Scientist: The target is an Inovirus Gp2 family protein from Gammaproteobacteria, or possibly one domain of it. The site is a mostly helical surface with adjoining loops.

Target sequence: MYSTKRLTTLNSPEFDGLDVIAKYDLCSEYLNGIRSVLNKAMEEYSRVAVLRFDLHLPKGIDCPDYPLEYDSSVITRFIESFKAQLQADGAKKKREGKRYYRCTVRYVWAKEISQSINPHYHVALVLNRDAYFGFGRYGELNNNLAGKIYRAWASALSLSPESSMSLIHIPENPVYSLDKNAQDYPEQCNTVFHRLSYLAKFETKRYGNKGKNFATSRR

Starting minibinder, 63 residues: MRRLSDDEMHRQALAYWLEYGATGSERALRELLRRLRRFIRQTSSPGLAALFRWLYEEAEAAR

In silico complex, binder last:
């Protein structure tokens, strides 16, 4: 049996006046979720950073206590660990007398399922730019945002942080800004939405696949 | 007392830490520290051991 939810394929080269990637069939409901996350972030903050990366699962034996079919629990553990690390960062800044910027963790993720590779997650974090504006130096375990992502994925997979670093891919052009006071704010919105629209790519659900293929933060 | 799975240890550690962040509860922080001492001994997972040691240091610093 296929899903009881009915998802709508976008039949336009744009969504609500925003540019979308043209190559794929896109889910209108997912595009609406992406727009909602961006709108909520811009309602809370005047400047927003959008950070794109991919989380890969290791082949076959990576979580002996968790079957890979519970993909939603693995990504949930990632999100919760990431929140825990941002809380620790804030606590440290308060102890040191440094300025602390509140940062609601907002996100969009889409699970990509392929016949030839392990499933992986396309993730976008949507954060207060005054708190976090980029990954910092990556390819090593330090206290920047990339390091927090490596540690969060490691804990979700029950691996060492060193072992998890090869399972995270930061693509070309991984960071975007939205500034509601910028003269080119409409172009910024178009560029970000076009970039994130890939996560709304329509994914054919396979028989036996149980779990969400797409989710957003709700706050 | 029953030995917790790695998943249960992970969930409990993060739940107490996040409760402390949301509420300022000193009880949540004390419970977290007590549980982390046990979890570090019990887990055979390198990833979880690293998480628990890191969180122990952060919770001690917050005290």
């Amino acid at each position: 049996m296929y899903s009881t939810k009915r998802l709508t394929t976008l039949n336009s080269p744009e969504f609500d006046g925003l540019d979308v990637i043209a190559k794929y069939d896109l889910c209108s409901e997912y595009l609406n979720g992406i727009r909602s996350v961006l709108n909520k972030a811009m309602e809370e903050y005047s400047r927003v950073a959008v950070l794109r990366f991919d989380l890969h699962l290791p082949k076959g034996i990576d979580c002996p206590d968790y079957p890979l079919e519970y993909d939603s629990s693995v990504i949930t553990r990632f999100i919760e660990s990431f929140k825990a690390q941002l809380q620790a960062d804030g606590a440290k800044k308060k102890r040191e007398g440094k300025r602390y910027y509140r940062c609601t963790v907002r996100y969009v993720w889409a699970k990509e399922i392929s016949q030839s590779i392990n499933p992986h997650y396309h993730v976008a974090l949507v954060l207060n730019r005054d708190a976090y504006f980029g990954f910092g130096r990556y390819g090593e375990l330090n206290n920047n945002l990339a390091g927090k992502i490596y540690r969060a994925w490691a804990s979700a997979l029950s691996l060492s942080p060193e072992s998890s670093m090869s399972l995270i891919h930061i693509p070309e052009n991984p960071v975007y800004s939205l500034d509601k006071n910028a003269q080119d704010y409409p172009e910024q919105c178009n560029t970000v939405f076009h970039r994130l629209s890939y996560l709304a790519k329509f994914e054919t659900k396979r028989y036996g696949n149980k779990g969400k293929n797409f989710a957003t933060s709700r706050r | 007392m029953r030995r917790l799975s790695d998943d249960e240890m992970h969930r409990q550690a993060l739940a107490y830490w996040l409760e402390y962040g949301a509420t300022g509860s000193e009880r949540a922080l004390r419970e977290l520290l007590r549980r982390l001492r046990r979890f570090i001994r019990q887990t055979s997972s390198p990833g979880l051991a690293a998480l628990f040691r890191w969180l122990y240091e952060e919770a001690e610093a917050a005290r």

How do the two meet?

Colleague: Binder helix 1 lies along the target from R77 to A88 and also reaches S155. Binder helix 3 and the loop before it run from the target's S158 loop across to R95. Every structure and outcome here is a prediction, and none comes from measurement.

Scientist: The first round is A61W, in helix 3, where alanine rests against target R95. What happens?

Colleague: It scores far below the starting design, which remains the incumbent, our best so far. The variant has no reliable placement on the target. Tryptophan may be too bulky here, but there are no contacts to confirm that.

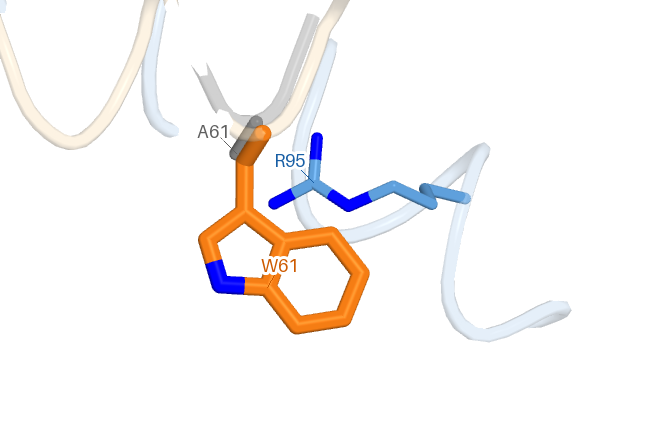
A61W beside target R95, with the old side chain gray, the new one orange and target residues blue. Only one of the repeated predictions is pictured each time, with dashes for its possible hydrogen bonds; the text counts only contacts that most of the models share.

Scientist: And W17R? This helix 1 tryptophan lies against target A84, Q87 and A88, hydrogen bonds to the A84 backbone, and bonds to Q87 through its own backbone.

Colleague: The calculation strongly disfavors it and finds no convincing bound arrangement. A flexible, charged arginine probably cannot replace a broad ring covering small alanines.

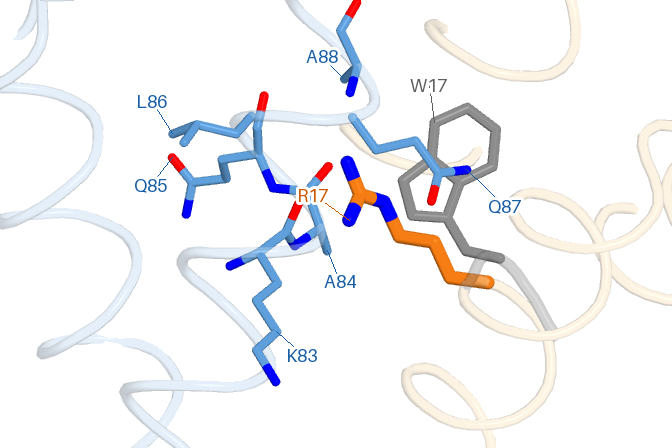
W17R laid onto the earlier design's pose, with target residues K83 through A88.

Scientist: Next is D7V, in helix 1. The aspartate forms a salt bridge with target R77.

Colleague: The modelled interface improves, making this the incumbent. V7 packs against target L68, although binder H10 loses its hydrogen bond to target S155. Nonpolar contact may be worth more here than a salt bridge, whose partners must shed water to pair.

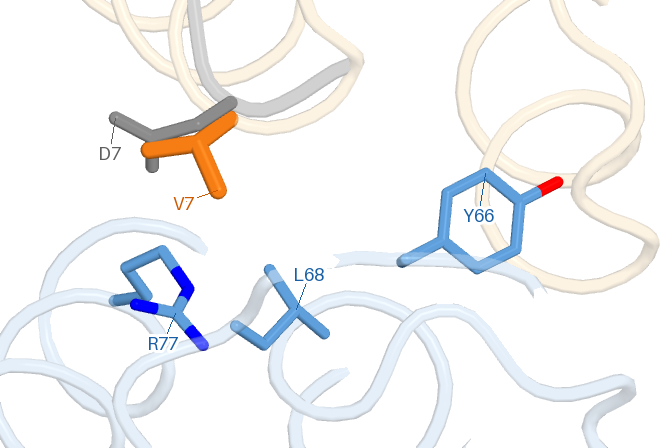
D7V with target Y66, L68 and R77.

Scientist: What about H10Q? The histidine, a turn along helix 1, sits against target R77 and S155.

Colleague: Predicted affinity is higher, and the edit is kept. Q10 packs against R77 and hydrogen bonds to it and to both the side chain and backbone of S155. Binder V7 now touches R77 too. Glutamine's amide can donate and accept hydrogen bonds, which likely helps it link these target residues.

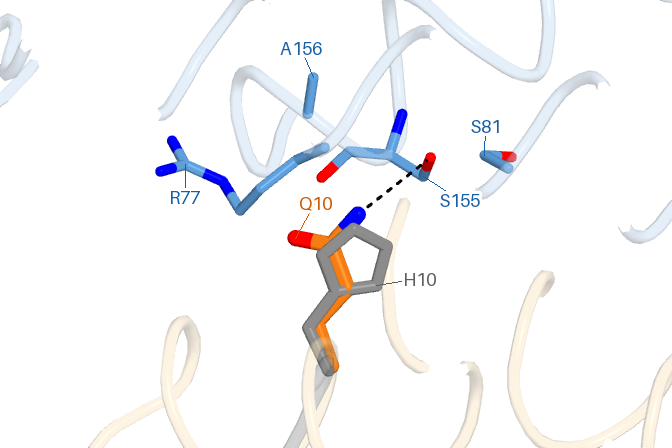
H10Q with target R77, S81, S155 and A156.

Scientist: Then comes L48Q, replacing a helix 3 leucine that contacts target S155 and S158.

Colleague: That scores far below the incumbent. Q48 hydrogen bonds to S155, but the binder shifts. Its L14 and W17 gain contacts around target Q87, A88 and K92, while its V7 and Q10 lose hold of R77. The new polar bond seems to come at the cost of how helix 1 sits.

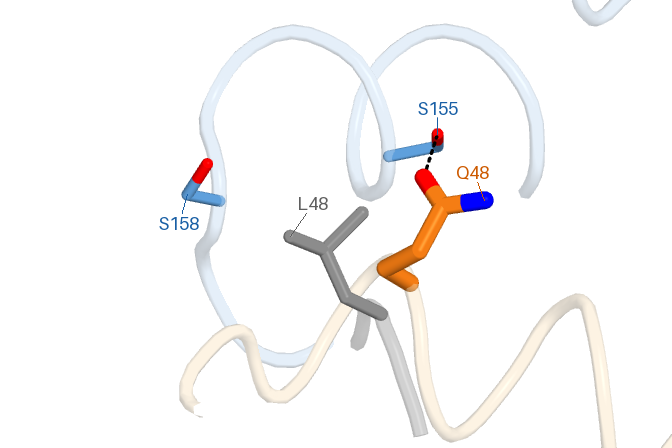
L48Q with target S155 and S158.

Scientist: V7D brings aspartate back where valine now leans on target R77. How does it fare alongside binder Q10?

Colleague: The modelled interface deteriorates, so valine stays. The salt bridge returns, but Q10 loses its hydrogen bond to R77. The two binder residues may compete for that arginine.

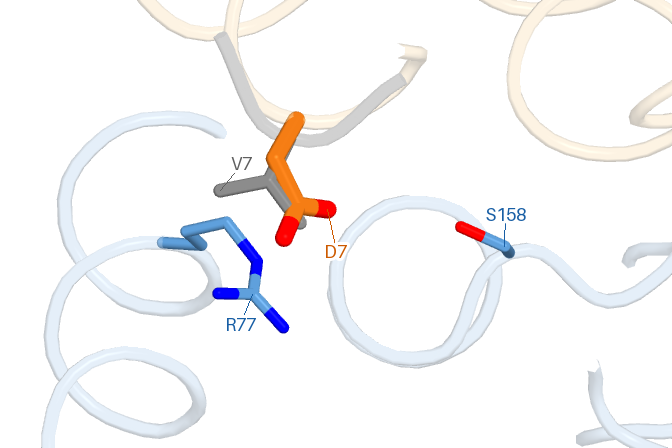
V7D with target R77 and S158.

Scientist: And G21V? This helix 1 glycine only grazes target Q87.

Colleague: Predicted affinity is far lower, and no dependable pose emerges. A branched side chain might crowd the target or distort the binder's helix, so a faint contact need not mean spare room.

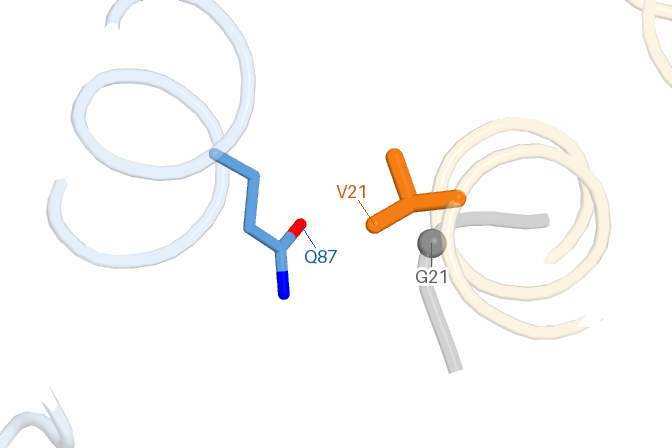
G21V with target Q87.

Scientist: The next round pairs V7D with R11H. Both old residues touch target R77, and binder R11 also forms a salt bridge with target E80.

Colleague: The pair is disfavored by the calculation. D7 packs against R77 and forms a salt bridge with it, and H11 hydrogen bonds to E80, but binder Q10 loses its bonds to target R77 and S155. That loss may explain the result. Since V7D is already unfavorable alone, we cannot assume R11H is harmful.

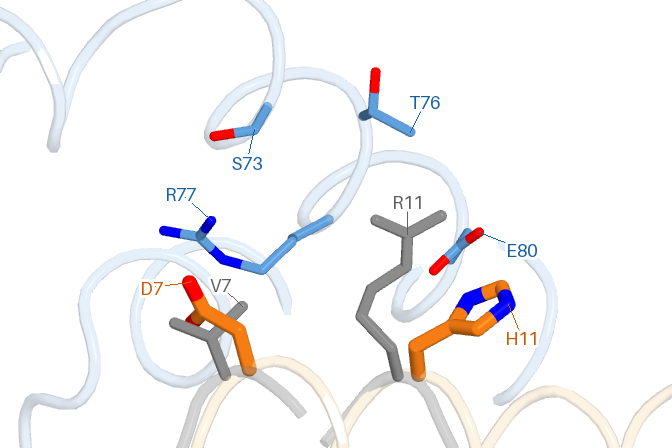
V7D and R11H with target S73, T76, R77 and E80.

Scientist: What does L51F do? The leucine, in helix 3, lies against target S155.

Colleague: It scores above the incumbent and takes its place. F51 also lies against S155, while binder L48 loses contact with target S155 and S158. The larger ring may fill the space better, though the contacts alone don't explain the gain.

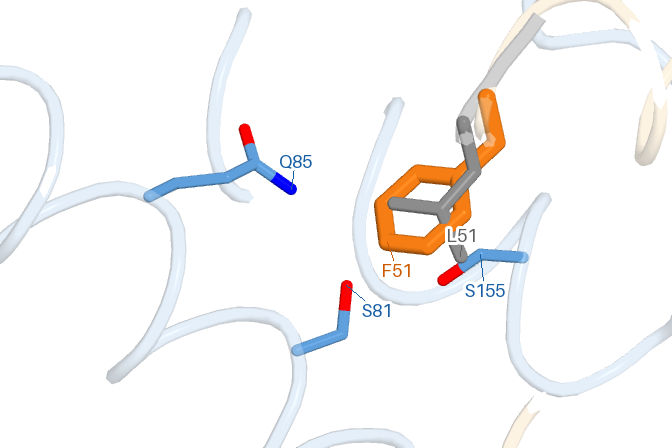
L51F with target S81, Q85 and S155.

Scientist: Now Q10H comes with S44R. The glutamine hydrogen bonds to target R77 and the S155 backbone, and packs against S155. The serine, in a binder loop, has no lasting target contact.

Colleague: The calculation favors the pair, and both edits carry forward. H10 hydrogen bonds to R77 and S155 and packs against both, plus target A156. R44 finds no steady partner on the target. Binder L48 regains target S158, and binder R11 bonds to target S73 while sitting near the like charge of R77.

The histidine ring may combine packing and bonding well, but neither edit is isolated. Glutamine scores above histidine in the earlier round, so the difference could come from R44 or from having F51 present.

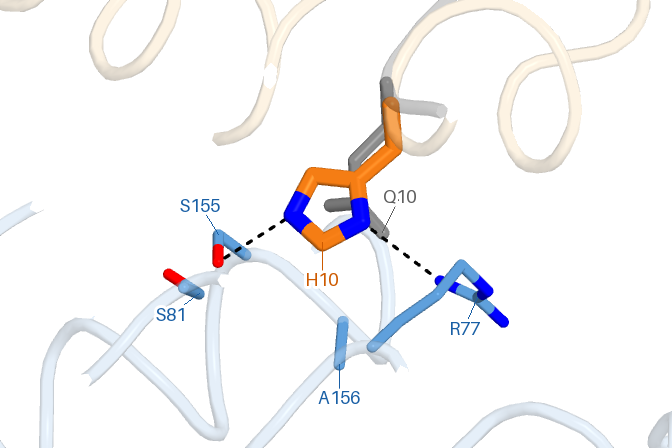
Q10H with target R77, S81, S155 and A156.

Scientist: How about H10N, replacing that ring against target R77, S155 and A156 with a small amide?

Colleague: Predicted affinity is lower. N10 hydrogen bonds to the side chain and backbone of S155 but lacks the packing and the R77 bond. Binder R11 also loses target S73, and binder L48 loses target S158. Asparagine is probably too short to span the site.

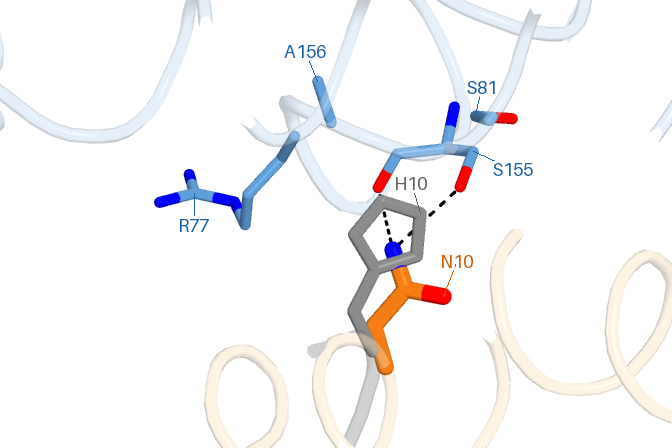
H10N with target R77, S81, S155 and A156.

Scientist: Next are Y20T and L48I together. The helix 1 tyrosine just brushes target Q87, and the leucine rests on target S158.

Colleague: The modelled interface deteriorates sharply. T20 makes no stable target contact, I48 still meets S158, and the binder changes position. Its R11 trades target S73 for packing on R77 and a salt bridge with E80, and its F51 reaches target S81. Meanwhile binder H10 loses its R77 bond and A156 contact. Both new residues branch close to the backbone, which helices tend to dislike, but either could be responsible.

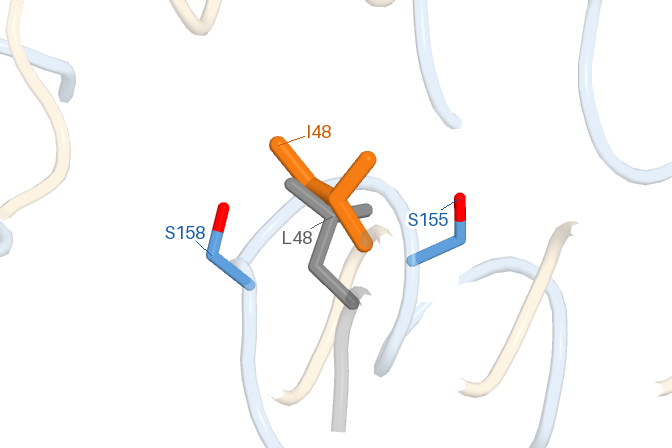
L48I with target S155 and S158.

Scientist: And W54L? That helix 3 tryptophan covers target Q85 and A88.

Colleague: It is heavily disfavored by the calculation. L54 scarcely reaches A88, and binder H10 again loses its bond to target R77 and its contact with A156. Hydrophobic character alone appears insufficient without the ring's reach and area.

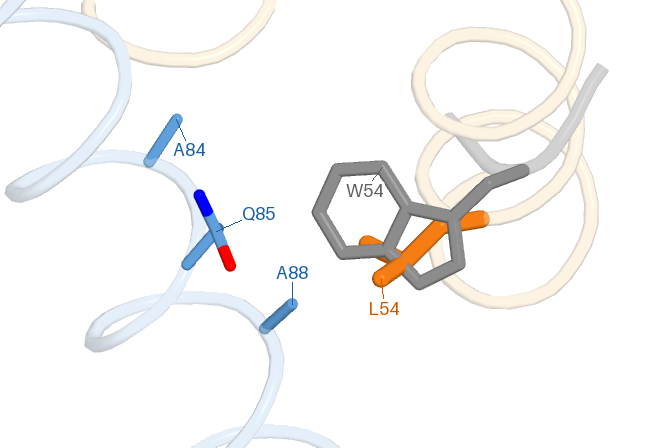
W54L with target A84, Q85 and A88.

Scientist: What about G47K? The glycine, early in helix 3, lightly touches target L159 and S160.

Colleague: The variant scores far below the incumbent and cannot be placed with confidence. Glycine probably allows a close approach to this target loop, which a long lysine would obstruct.

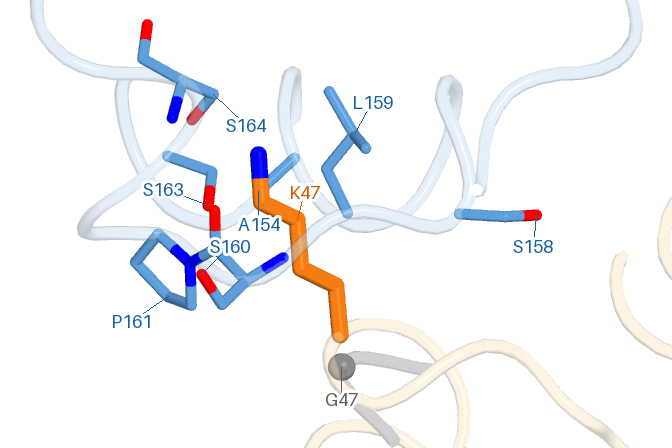
G47K laid onto the earlier design's pose, near target S158, L159, S160 and P161.

Scientist: R11G removes the side chain that bonds to target S73 and sits near R77. What follows?

Colleague: Predicted affinity is essentially unchanged, and the incumbent keeps R11. G11 makes only glancing contact with R77. Losing a hydrogen bond may be offset by relieving charge repulsion, or the arginine may simply contribute little.

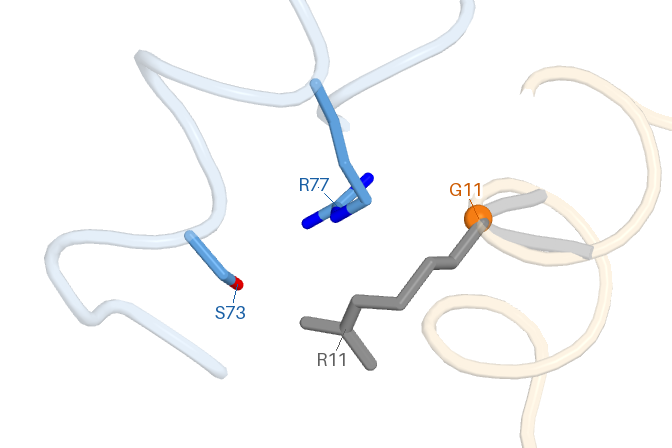
R11G with target S73 and R77.

Scientist: And H10Y? The histidine bonds to target R77 and S155, and packs against them and A156.

Colleague: The calculation disfavors it. Y10 keeps that packing and the S155 bond, but its bond to R77 goes to the backbone. Elsewhere, binder R11 loses target S73, binder L18 loses target A84, and the salt bridge from binder E58 to target R95 breaks. The larger ring may fit locally at the expense of more distant contacts.

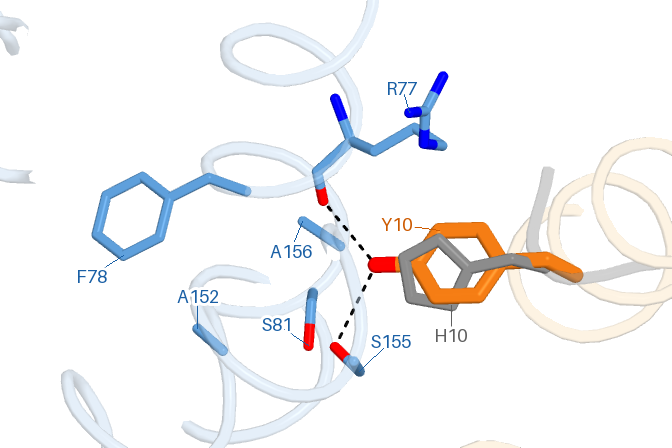
H10Y with target R77, F78, S81, A152, S155 and A156.

Scientist: Which design comes out best overall?

Colleague: The one carrying D7V, S44R and L51F, with position 10 back at histidine. It scores far above the start, and its interface is predicted with confidence.

Final sequence: MRRLSDVEMHRQALAYWLEYGATGSERALRELLRRLRRFIRQTRSPGLAAFFRWLYEEAEAAR

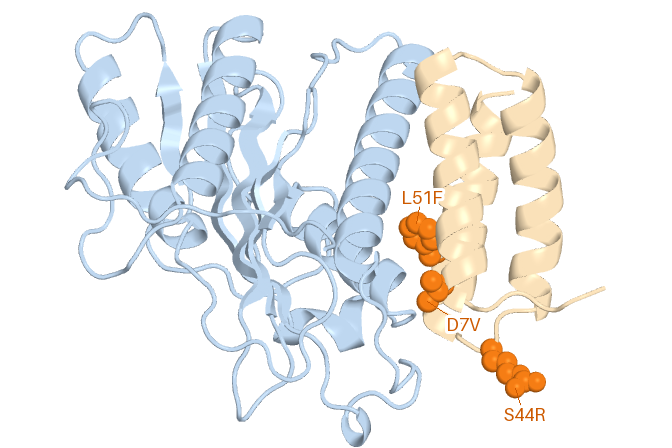
The final complex, target pale blue and binder pale orange, with side chains that differ from the start as orange spheres.

Scientist: So what does this target want from a binder?

Colleague: The predictions favor broad aromatic side chains at binder positions 17 and 54, covering the target helix around A84 and A88, and phenylalanine over leucine at 51, against target S155. At binder position 10 they favor a side chain that hydrogen bonds to both target R77 and S155: histidine in the final setting, or glutamine in an earlier one, with asparagine and tyrosine scoring below histidine. Nearby, valine is preferred to aspartate at 7, despite the target's positive charge. Binder L14, L18, S45 and E58 add contacts, though no edit tests them, while R11 appears dispensable.

The predictions argue against valine at 21, lysine at 47 and tryptophan at 61, suggesting that these binder positions should stay small. They also favor keeping leucine at 48, and avoiding a new hydrogen bond or salt bridge that costs the binder its link between target R77 and S155.